Scientist: The target is molybdopterin converting factor subunit 1 from Chara braunii: MPAKIKVRVLFFALVKELLGKAATTMELDEGTDTARLLQLLTTKFPALKSISGSVMIAVNREYVYSPVRINNGDEIAFFPPISGG

The starting antibody Fv, numbered sequentially along each chain: VH: DVQLQESGPSLVKPSQTLSLTCSVTGDSISEYQRSWIRKFPGNRLEYMGYVEDDGDTGYNPSLKSRISITRDTSKNQYYLDLNSVTTEDTATYYCANSPGDYWGQGTLVTVSA VL: DIVLTQSPATLSVTPGNSVSLSCRASQSILQLLHWYQQKSHESPRLLIKFADERVSGIPSRFSGSGSGTDFTLSINSVETEDFGMYFCQQIAYGHVTFGGGTKLEIK

The predicted pose of the binder on its target:
């Protein structure tokens, strides 16, 4: 059964400012990971292109540092890169 | 091959609503942000707004009280409604993809009593 | 609002010579700037996206450069089919705007 999942995407700080948008809802193919989601979002919101290689991603309020599978109902947040540390 | 084509009236009276259709062939309107742009006499371009695959919209602030962009995915079409037009809305109207890979050929709309 | 100022307003050139067209933004837009060509009675044609990425099918004599507030479209060895209007467009911060254009005409 080809399954779709539905997720909520949030944009914070510089990401929100560049897009002029705080949130969007996405329907994704089951099995989509966060790297693929970023590709899809960059096609949908071209202004992401300038920072897409450096954004930080959180899934359900936990930062992820490599691609992870997305599940139905997940909340995926995008943040600007972390400065120094 | 992606093609966009504008259709609608070429003449609209002041205070009426300008309504245009963009018909898309060669791809689904769910694949790109779809936009309306207009060109005034004197070669000035103005971005009017967009609609996303999920129906979310963004509008030029100068038009936000008068503009509506909608879509019908079953017909692979999206629409522009601009309310309360004046002669200052006379322009050539284009539909386009973002980032502007494909444009319609444009349709001149004249607003005149 | 982000204002894009294009200069010069008109640029006269003999075919075979090279030209540069300027677009200046009122605040930084990173590289979120596109260049379009529009000839008489035609729709705009995207030439360069994201400041320096030439679109597939666009001749290599066209190139873009710049970041922040200052952007340049360069045309090496202008050909007769290049005459027309050139517009820059920015897409940053949720507000898409266009420059006023540069007319490239035969000298």
């Amino acid at each position: 059964m080809p399954a779709k999942i539905k997720v909520r995407v949030l944009f914070f700080a510089l990401v929100k400012e560049l897009l002029g948008k705080a949130a969007t809802t996405m329907e994704l193919d089951e099995g989509t990971d966060t790297a693929r989601l970023l590709q899809l979002l960059t096609t949908k919101f071209p202004a992401l292109k300038s920072i897409s290689g450096s954004v930080m991603i959180a899934v359900n309020r936990e930062y992820v540092y490599s691609p992870v599978r997305i599940n139905n109902g997940d909340e995926i947040a995008f943040f600007p890169p972390i400065s120094g540390g | 091959d992606v093609q966009l084509q504008e259709s609608g009236p070429s003449l609209v009276k002041p205070s009426q609503t300008l309504s245009l259709t963009c018909s898309v062939t060669g791809d689904s309107i769910s694949e790109y942000q779809r936009s309306w742009i207009r060109k005034f006499p004197g070669n000035r371009l103005e971005y009017m707004g967009y609609v996303e695959d999920d129906g979310d919209t963004g509008y030029n602030p100068s038009l936000k009280s008068r503009i509506s962009i909608t879509r019908d995915t079953s017909k692979n079409q999206y629409y522009l409604d601009l309310n309360s037009v004046t002669t200052e809305d006379t322009a050539t109207y284009y539909c386009a993809n973002s980032p502007g890979d494909y444009w319609g050929q444009g349709t001149l709309v004249t607003v005149s009593a | 609002d982000i204002v894009l100022t294009q200069s010069p307003a008109t640029l006269s050139v003999t075919p075979g010579n090279s030209v540069s067209l300027s677009c200046r933004a009122s605040q930084s837009i990173l590289q979120l700037l596109h260049w379009y060509q529009q000839k008489s009675h035609e729709s705009p044609r995207l030439l360069i996206k994201f400041a320096d990425e030439r679109v597939s099918g666009i001749p290599s004599r066209f190139s873009g450069s710049g970041s922040g507030t200052d952007f340049t479209l360069s045309i090496n060895s202008v050909e007769t089919e290049d005459f027309g209007m050139y517009f820059c467009q920015q897409i940053a911060y949720g507000h898409v705007t266009f420059g006023g254009g540069t007319k490239l005409e035969i000298k």

Colleague: All structures and binding effects here are model predictions, not experimental findings.

Scientist: The first candidate combines heavy-chain D54N with light-chain L32F and I91V. D54 salt-bridges target K44, L32 rests against target A47 and S50, and I91 against target P46. What is the binding outcome?

Colleague: Predicted binding is greatly impaired, with no reliable pose. Lost charge or altered packing could each be responsible.

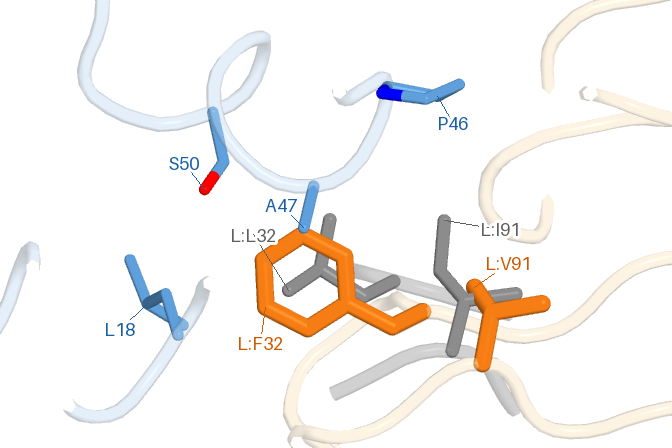
Light-chain L32F and I91V near target P46, A47 and S50, with old side chains gray, new ones orange and target residues blue. Throughout, dashed lines are the polar contacts of just the one model drawn; the text counts only contacts that most of the models share.

Scientist: How do light-chain L30V and I91L alter recognition? L30, in CDR-L1, contacts target L18 and S50; I91, in CDR-L3, contacts target P46.

Colleague: Predicted recognition worsens sharply, and placement becomes uncertain. Both substitutions stay hydrophobic, so shape probably matters.

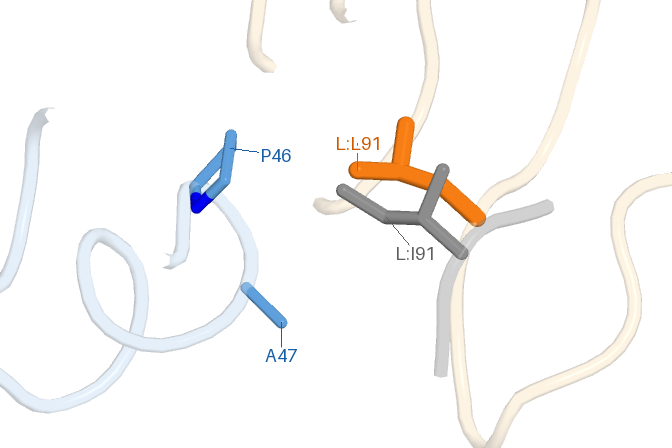
Light-chain I91L beside target P46 and A47.

Scientist: Heavy-chain S98 lacks steady target contact. Does S98G, with light-chain L32F by target A47 and S50, make a stronger or weaker binder?

Colleague: A much weaker one, computationally, with no dependable pose. Phenylalanine may crowd that site, though it never appears alone.

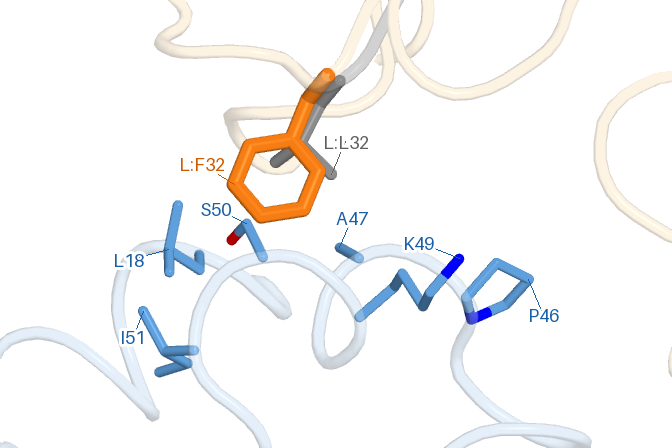
Light-chain L32F, laid onto the earlier pose, near target A47 and S50.

Scientist: Help me understand heavy-chain S98A with light-chain G94Y. That CDR-L3 glycine grazes target E17 through G20.

Colleague: Modelled recognition suffers badly, and no clear pose emerges. Tyrosine may not fit so near the target backbone.

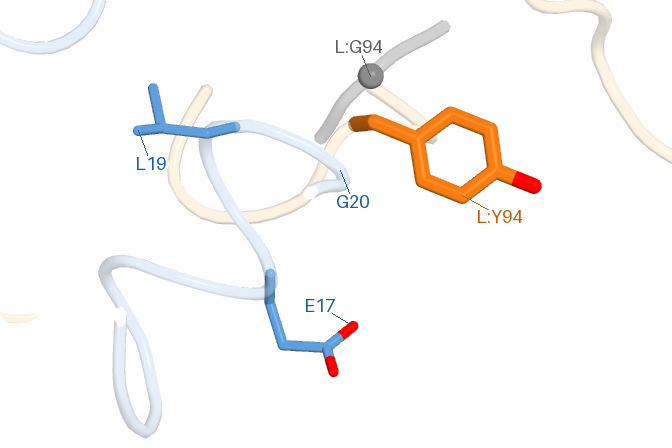
Light-chain G94Y beside target E17, L19 and G20.

Scientist: With light-chain G94P at that same spot, plus E53D at CDR-L2's salt bridge to target K49, is the complex more or less stable?

Colleague: Far less stable, by prediction, without a trustworthy pose. Aspartate shortens the reach, while proline restricts a loop that may need glycine's flexibility.

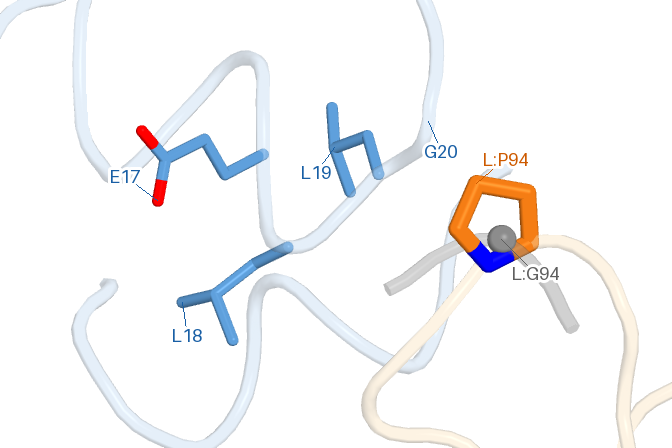
Light-chain G94P, laid onto the earlier pose, near target E17 through G20.

Scientist: Classify the effect on affinity of heavy-chain E31I with light-chain Q31N. E31, in CDR-H1, brushes target T43; Q31 has no steady contact.

Colleague: Enhancing, in the model, so this becomes the baseline. I31 meets target L40, N31 grazes target S50, and heavy-chain E52 gains salt bridges to target K21 and K44. Hydrophobic contact and charge pairing plausibly help, but neither mutation is isolated.

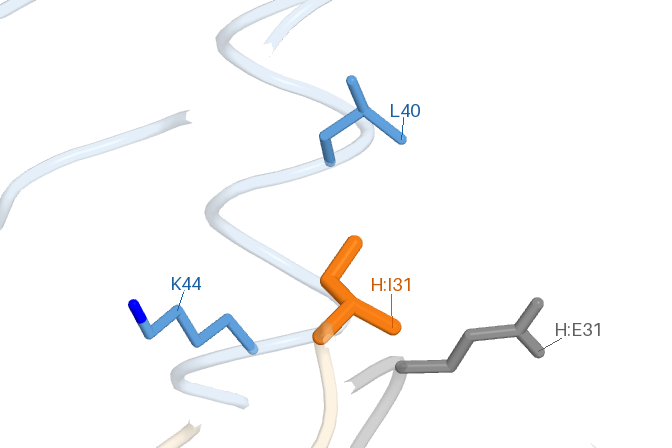
Heavy-chain E31I near target L40 and K44, with the old binder laid onto the new pose.

Scientist: Characterise heavy-chain E52A with light-chain L30W. E52, in CDR-H2, touches target F45 besides both lysines; L30 contacts target L18 and S50.

Colleague: Predicted binding is severely impaired, with no settled pose. Alanine cannot form salt bridges, and tryptophan may be too bulky.

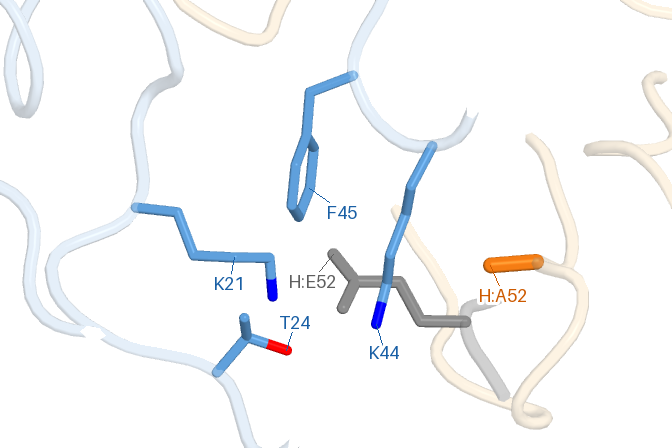
Heavy-chain E52A near target K21, K44 and F45.

Scientist: How do heavy-chain R34W in CDR-H1 and D101E in CDR-H3 alter recognition? Neither original residue steadily touches the target.

Colleague: Predicted recognition improves, and both join the baseline. Neither replacement makes steady contact either, so contacts don't explain the gain.

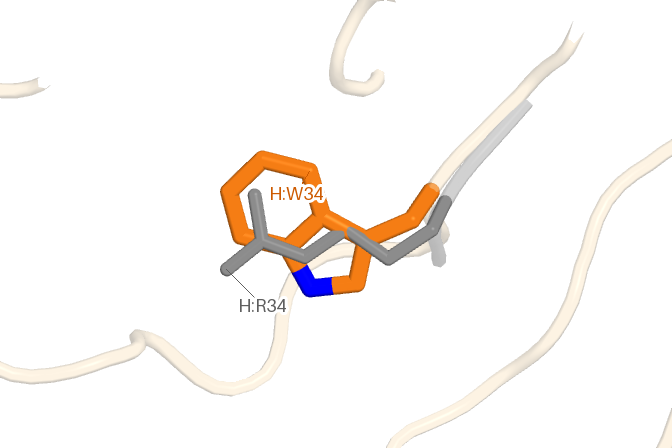
Heavy-chain R34W, with no target residue close enough to draw.

Scientist: Light-chain L32 lies against target A47 and S50, while light-chain H95 lacks steady contact. Is the L32N and H95T candidate stronger or weaker than the baseline?

Colleague: Weaker, as modelled. N32 keeps target A47 but loses S50, and T95 makes no lasting contact. Reduced packing may be the cost.

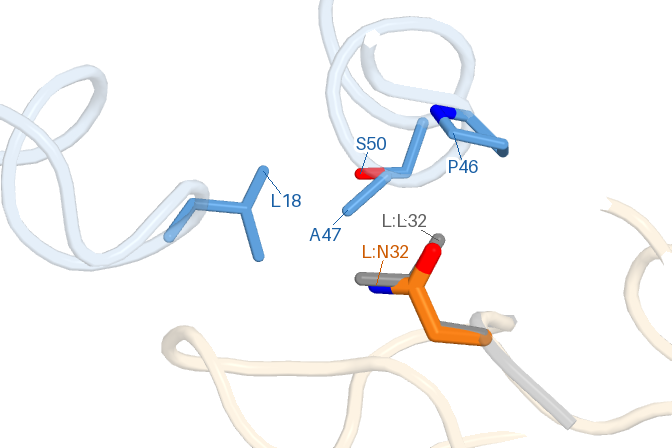
Light-chain L32N near target A47 and S50.

Scientist: I wonder about light-chain F50S, E53Q and Y93K. F50 packs against target P46 and K49, and E53 pairs with K49. Y93 covers target E17 and L18, with a backbone-to-backbone hydrogen bond to L18.

Colleague: Predicted recognition suffers greatly, leaving no credible pose. Two aromatic rings and a salt bridge disappear together, so their contributions are inseparable.

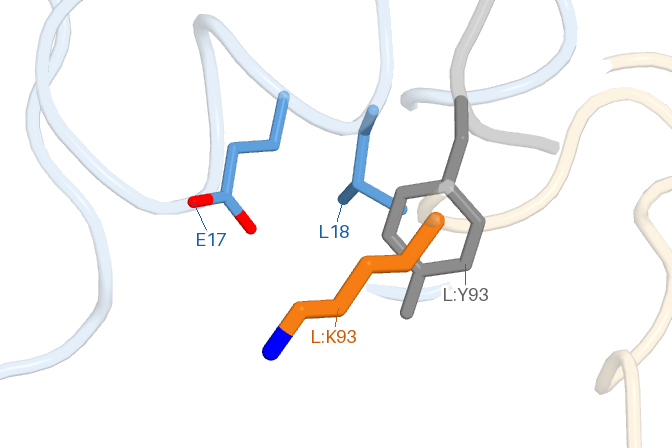
Light-chain Y93K beside target E17 and L18.

Scientist: Would heavy-chain E52D, at the bridges to target K21 and K44, and light-chain L32N, by target A47 and S50, raise or lower stability?

Colleague: Computed stability drops steeply. N32 keeps target A47 and hydrogen-bonds to S50, and heavy-chain D54 gains a bridge to target K44. But D52 bridges only K44, and heavy-chain I31 loses target L40 and T43. Aspartate seems too short to span both lysines.

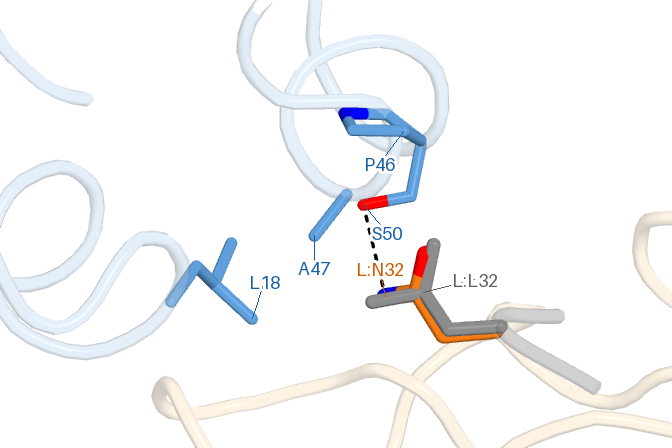
Light-chain L32N with target L18, P46, A47 and S50.

Scientist: Classify heavy-chain E52Q, at that same lysine pair, with light-chain F50Y, by target P46 and K49.

Colleague: Detrimental to predicted affinity. Q52 and Y50 hydrogen-bond to the target backbone at K44 and P46 respectively, and heavy-chain D54 bridges K44. However, both E52 salt bridges vanish, and heavy-chain I31 loses target L40. Neutral hydrogen bonds probably cannot replace those charge pairs.

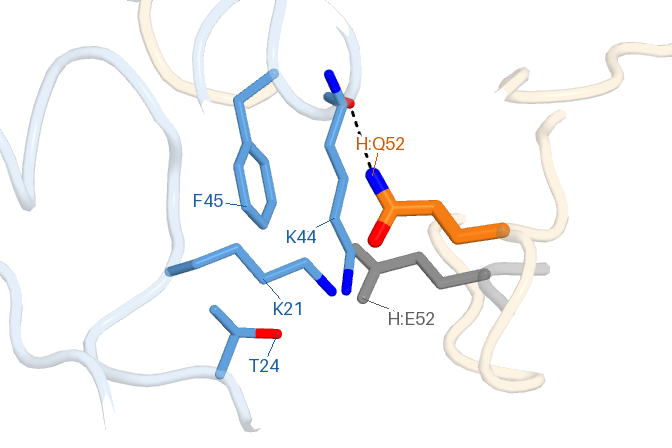
Heavy-chain E52Q near target K21, K44 and F45.

Scientist: What outcome follows heavy-chain P99L with light-chain L32N and H95T? P99, in CDR-H3, contacts target P46; L32 touches target A47 and S50, and H95 nothing steadily.

Colleague: Improved predicted binding, and all three enter the baseline. L99 keeps target P46, N32 keeps A47, and heavy-chain D54 gains a hydrogen bond to target T24. The light-chain pair alone hurt this same baseline, so P99L makes the difference, perhaps through better packing or a freer loop.

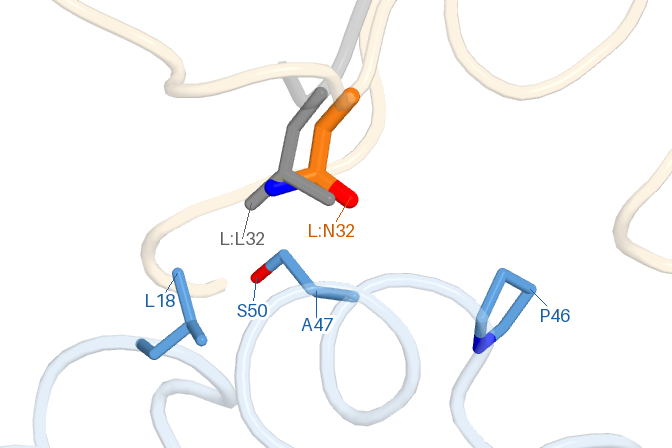
Light-chain L32N beside target P46, A47 and S50.

Scientist: How do heavy-chain S30L, Y32D and D53K alter recognition? S30 skims target T43, Y32 lies against target T43 and K44, and D53 salt-bridges K44.

Colleague: Modelled recognition worsens drastically, with no convincing pose. Lysine facing lysine likely repels, and losing the tyrosine ring may compound that.

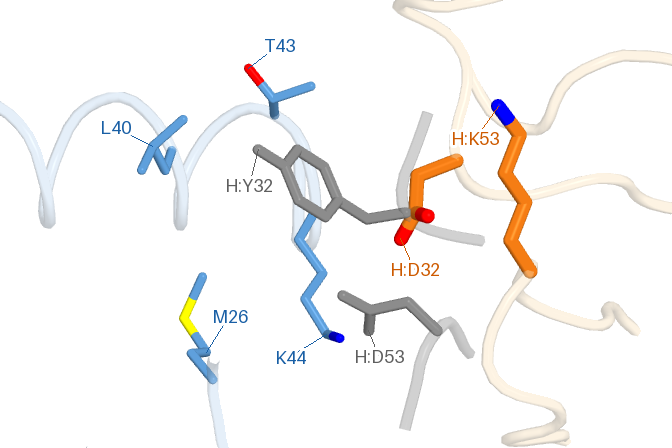
Heavy-chain Y32D and D53K near target T43 and K44.

Scientist: Light-chain I91 contacts target P46, and light-chain A92 lightly touches target L18 and A47. Stronger or weaker with I91Y and A92I?

Colleague: Weaker, by prediction. Y91 retains target P46, I92 packs against L18 and A47, and light-chain G94 gains a backbone hydrogen bond with target L19. Yet light-chain L30 loses target L18, so added bulk may displace existing packing.

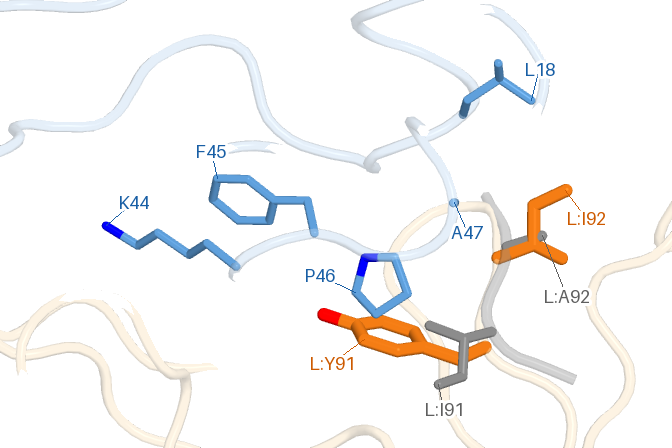
Light-chain I91Y and A92I near target L18, P46 and A47.

Scientist: Help me understand heavy-chain D53Y with light-chain L30T and N32H. D53 pairs with target K44, L30 contacts target L18 and S50, and N32 target A47.

Colleague: Predicted recognition suffers heavily, and the pose is unresolved. Removing an acid and a hydrophobic contact together is a plausible cause.

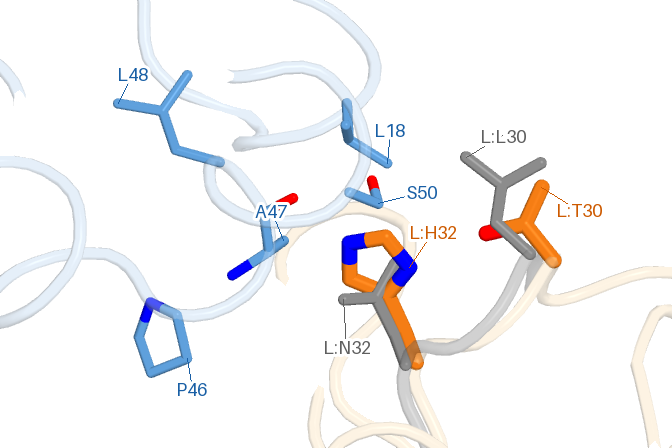
Light-chain N32H and L30T, laid onto the earlier pose, near target L18, A47 and S50.

Scientist: Which design is best overall?

Colleague: The one carrying heavy-chain E31I, R34W, P99L and D101E with light-chain Q31N, L32N and H95T. It is predicted to bind far better than the start, with a confidently modelled interface.

Its sequence: VH: DVQLQESGPSLVKPSQTLSLTCSVTGDSISIYQWSWIRKFPGNRLEYMGYVEDDGDTGYNPSLKSRISITRDTSKNQYYLDLNSVTTEDTATYYCANSLGEYWGQGTLVTVSA VL: DIVLTQSPATLSVTPGNSVSLSCRASQSILNNLHWYQQKSHESPRLLIKFADERVSGIPSRFSGSGSGTDFTLSINSVETEDFGMYFCQQIAYGTVTFGGGTKLEIK

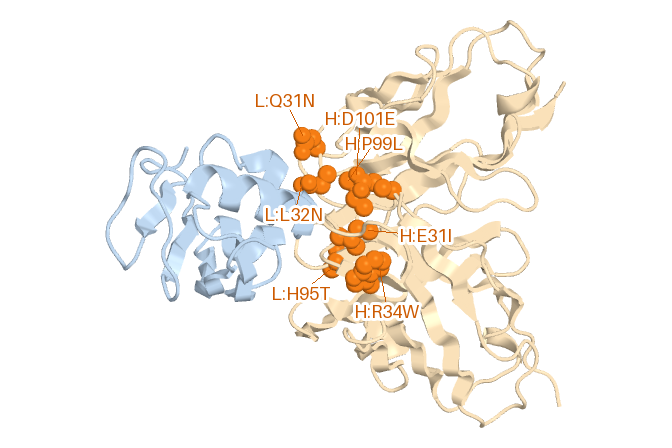
The final complex, target pale blue and binder pale orange, with side chains that differ from the start as orange spheres.

Scientist: What does this target want from a binder?

Colleague: The predictions favor acids facing its lysines: heavy-chain E52 and D56 at target K21, heavy-chain D53 at K44, and light-chain E53 at K49. Heavy-chain D54 and Q33 add hydrogen bonds to target T24 and the K44 backbone.

They also favor well-fitted nonpolar side chains. Heavy-chain L99 and light-chain F50 and I91 surround target P46, light-chain L30 and Y93 cover target L18, and heavy-chain Y32 rests on target T43 and K44.

They disfavor shortening, neutralising or reversing those acids, reshaping light-chain L30 or I91, and replacing light-chain G94. Those mutations always came with others, so each individual warning remains an inference.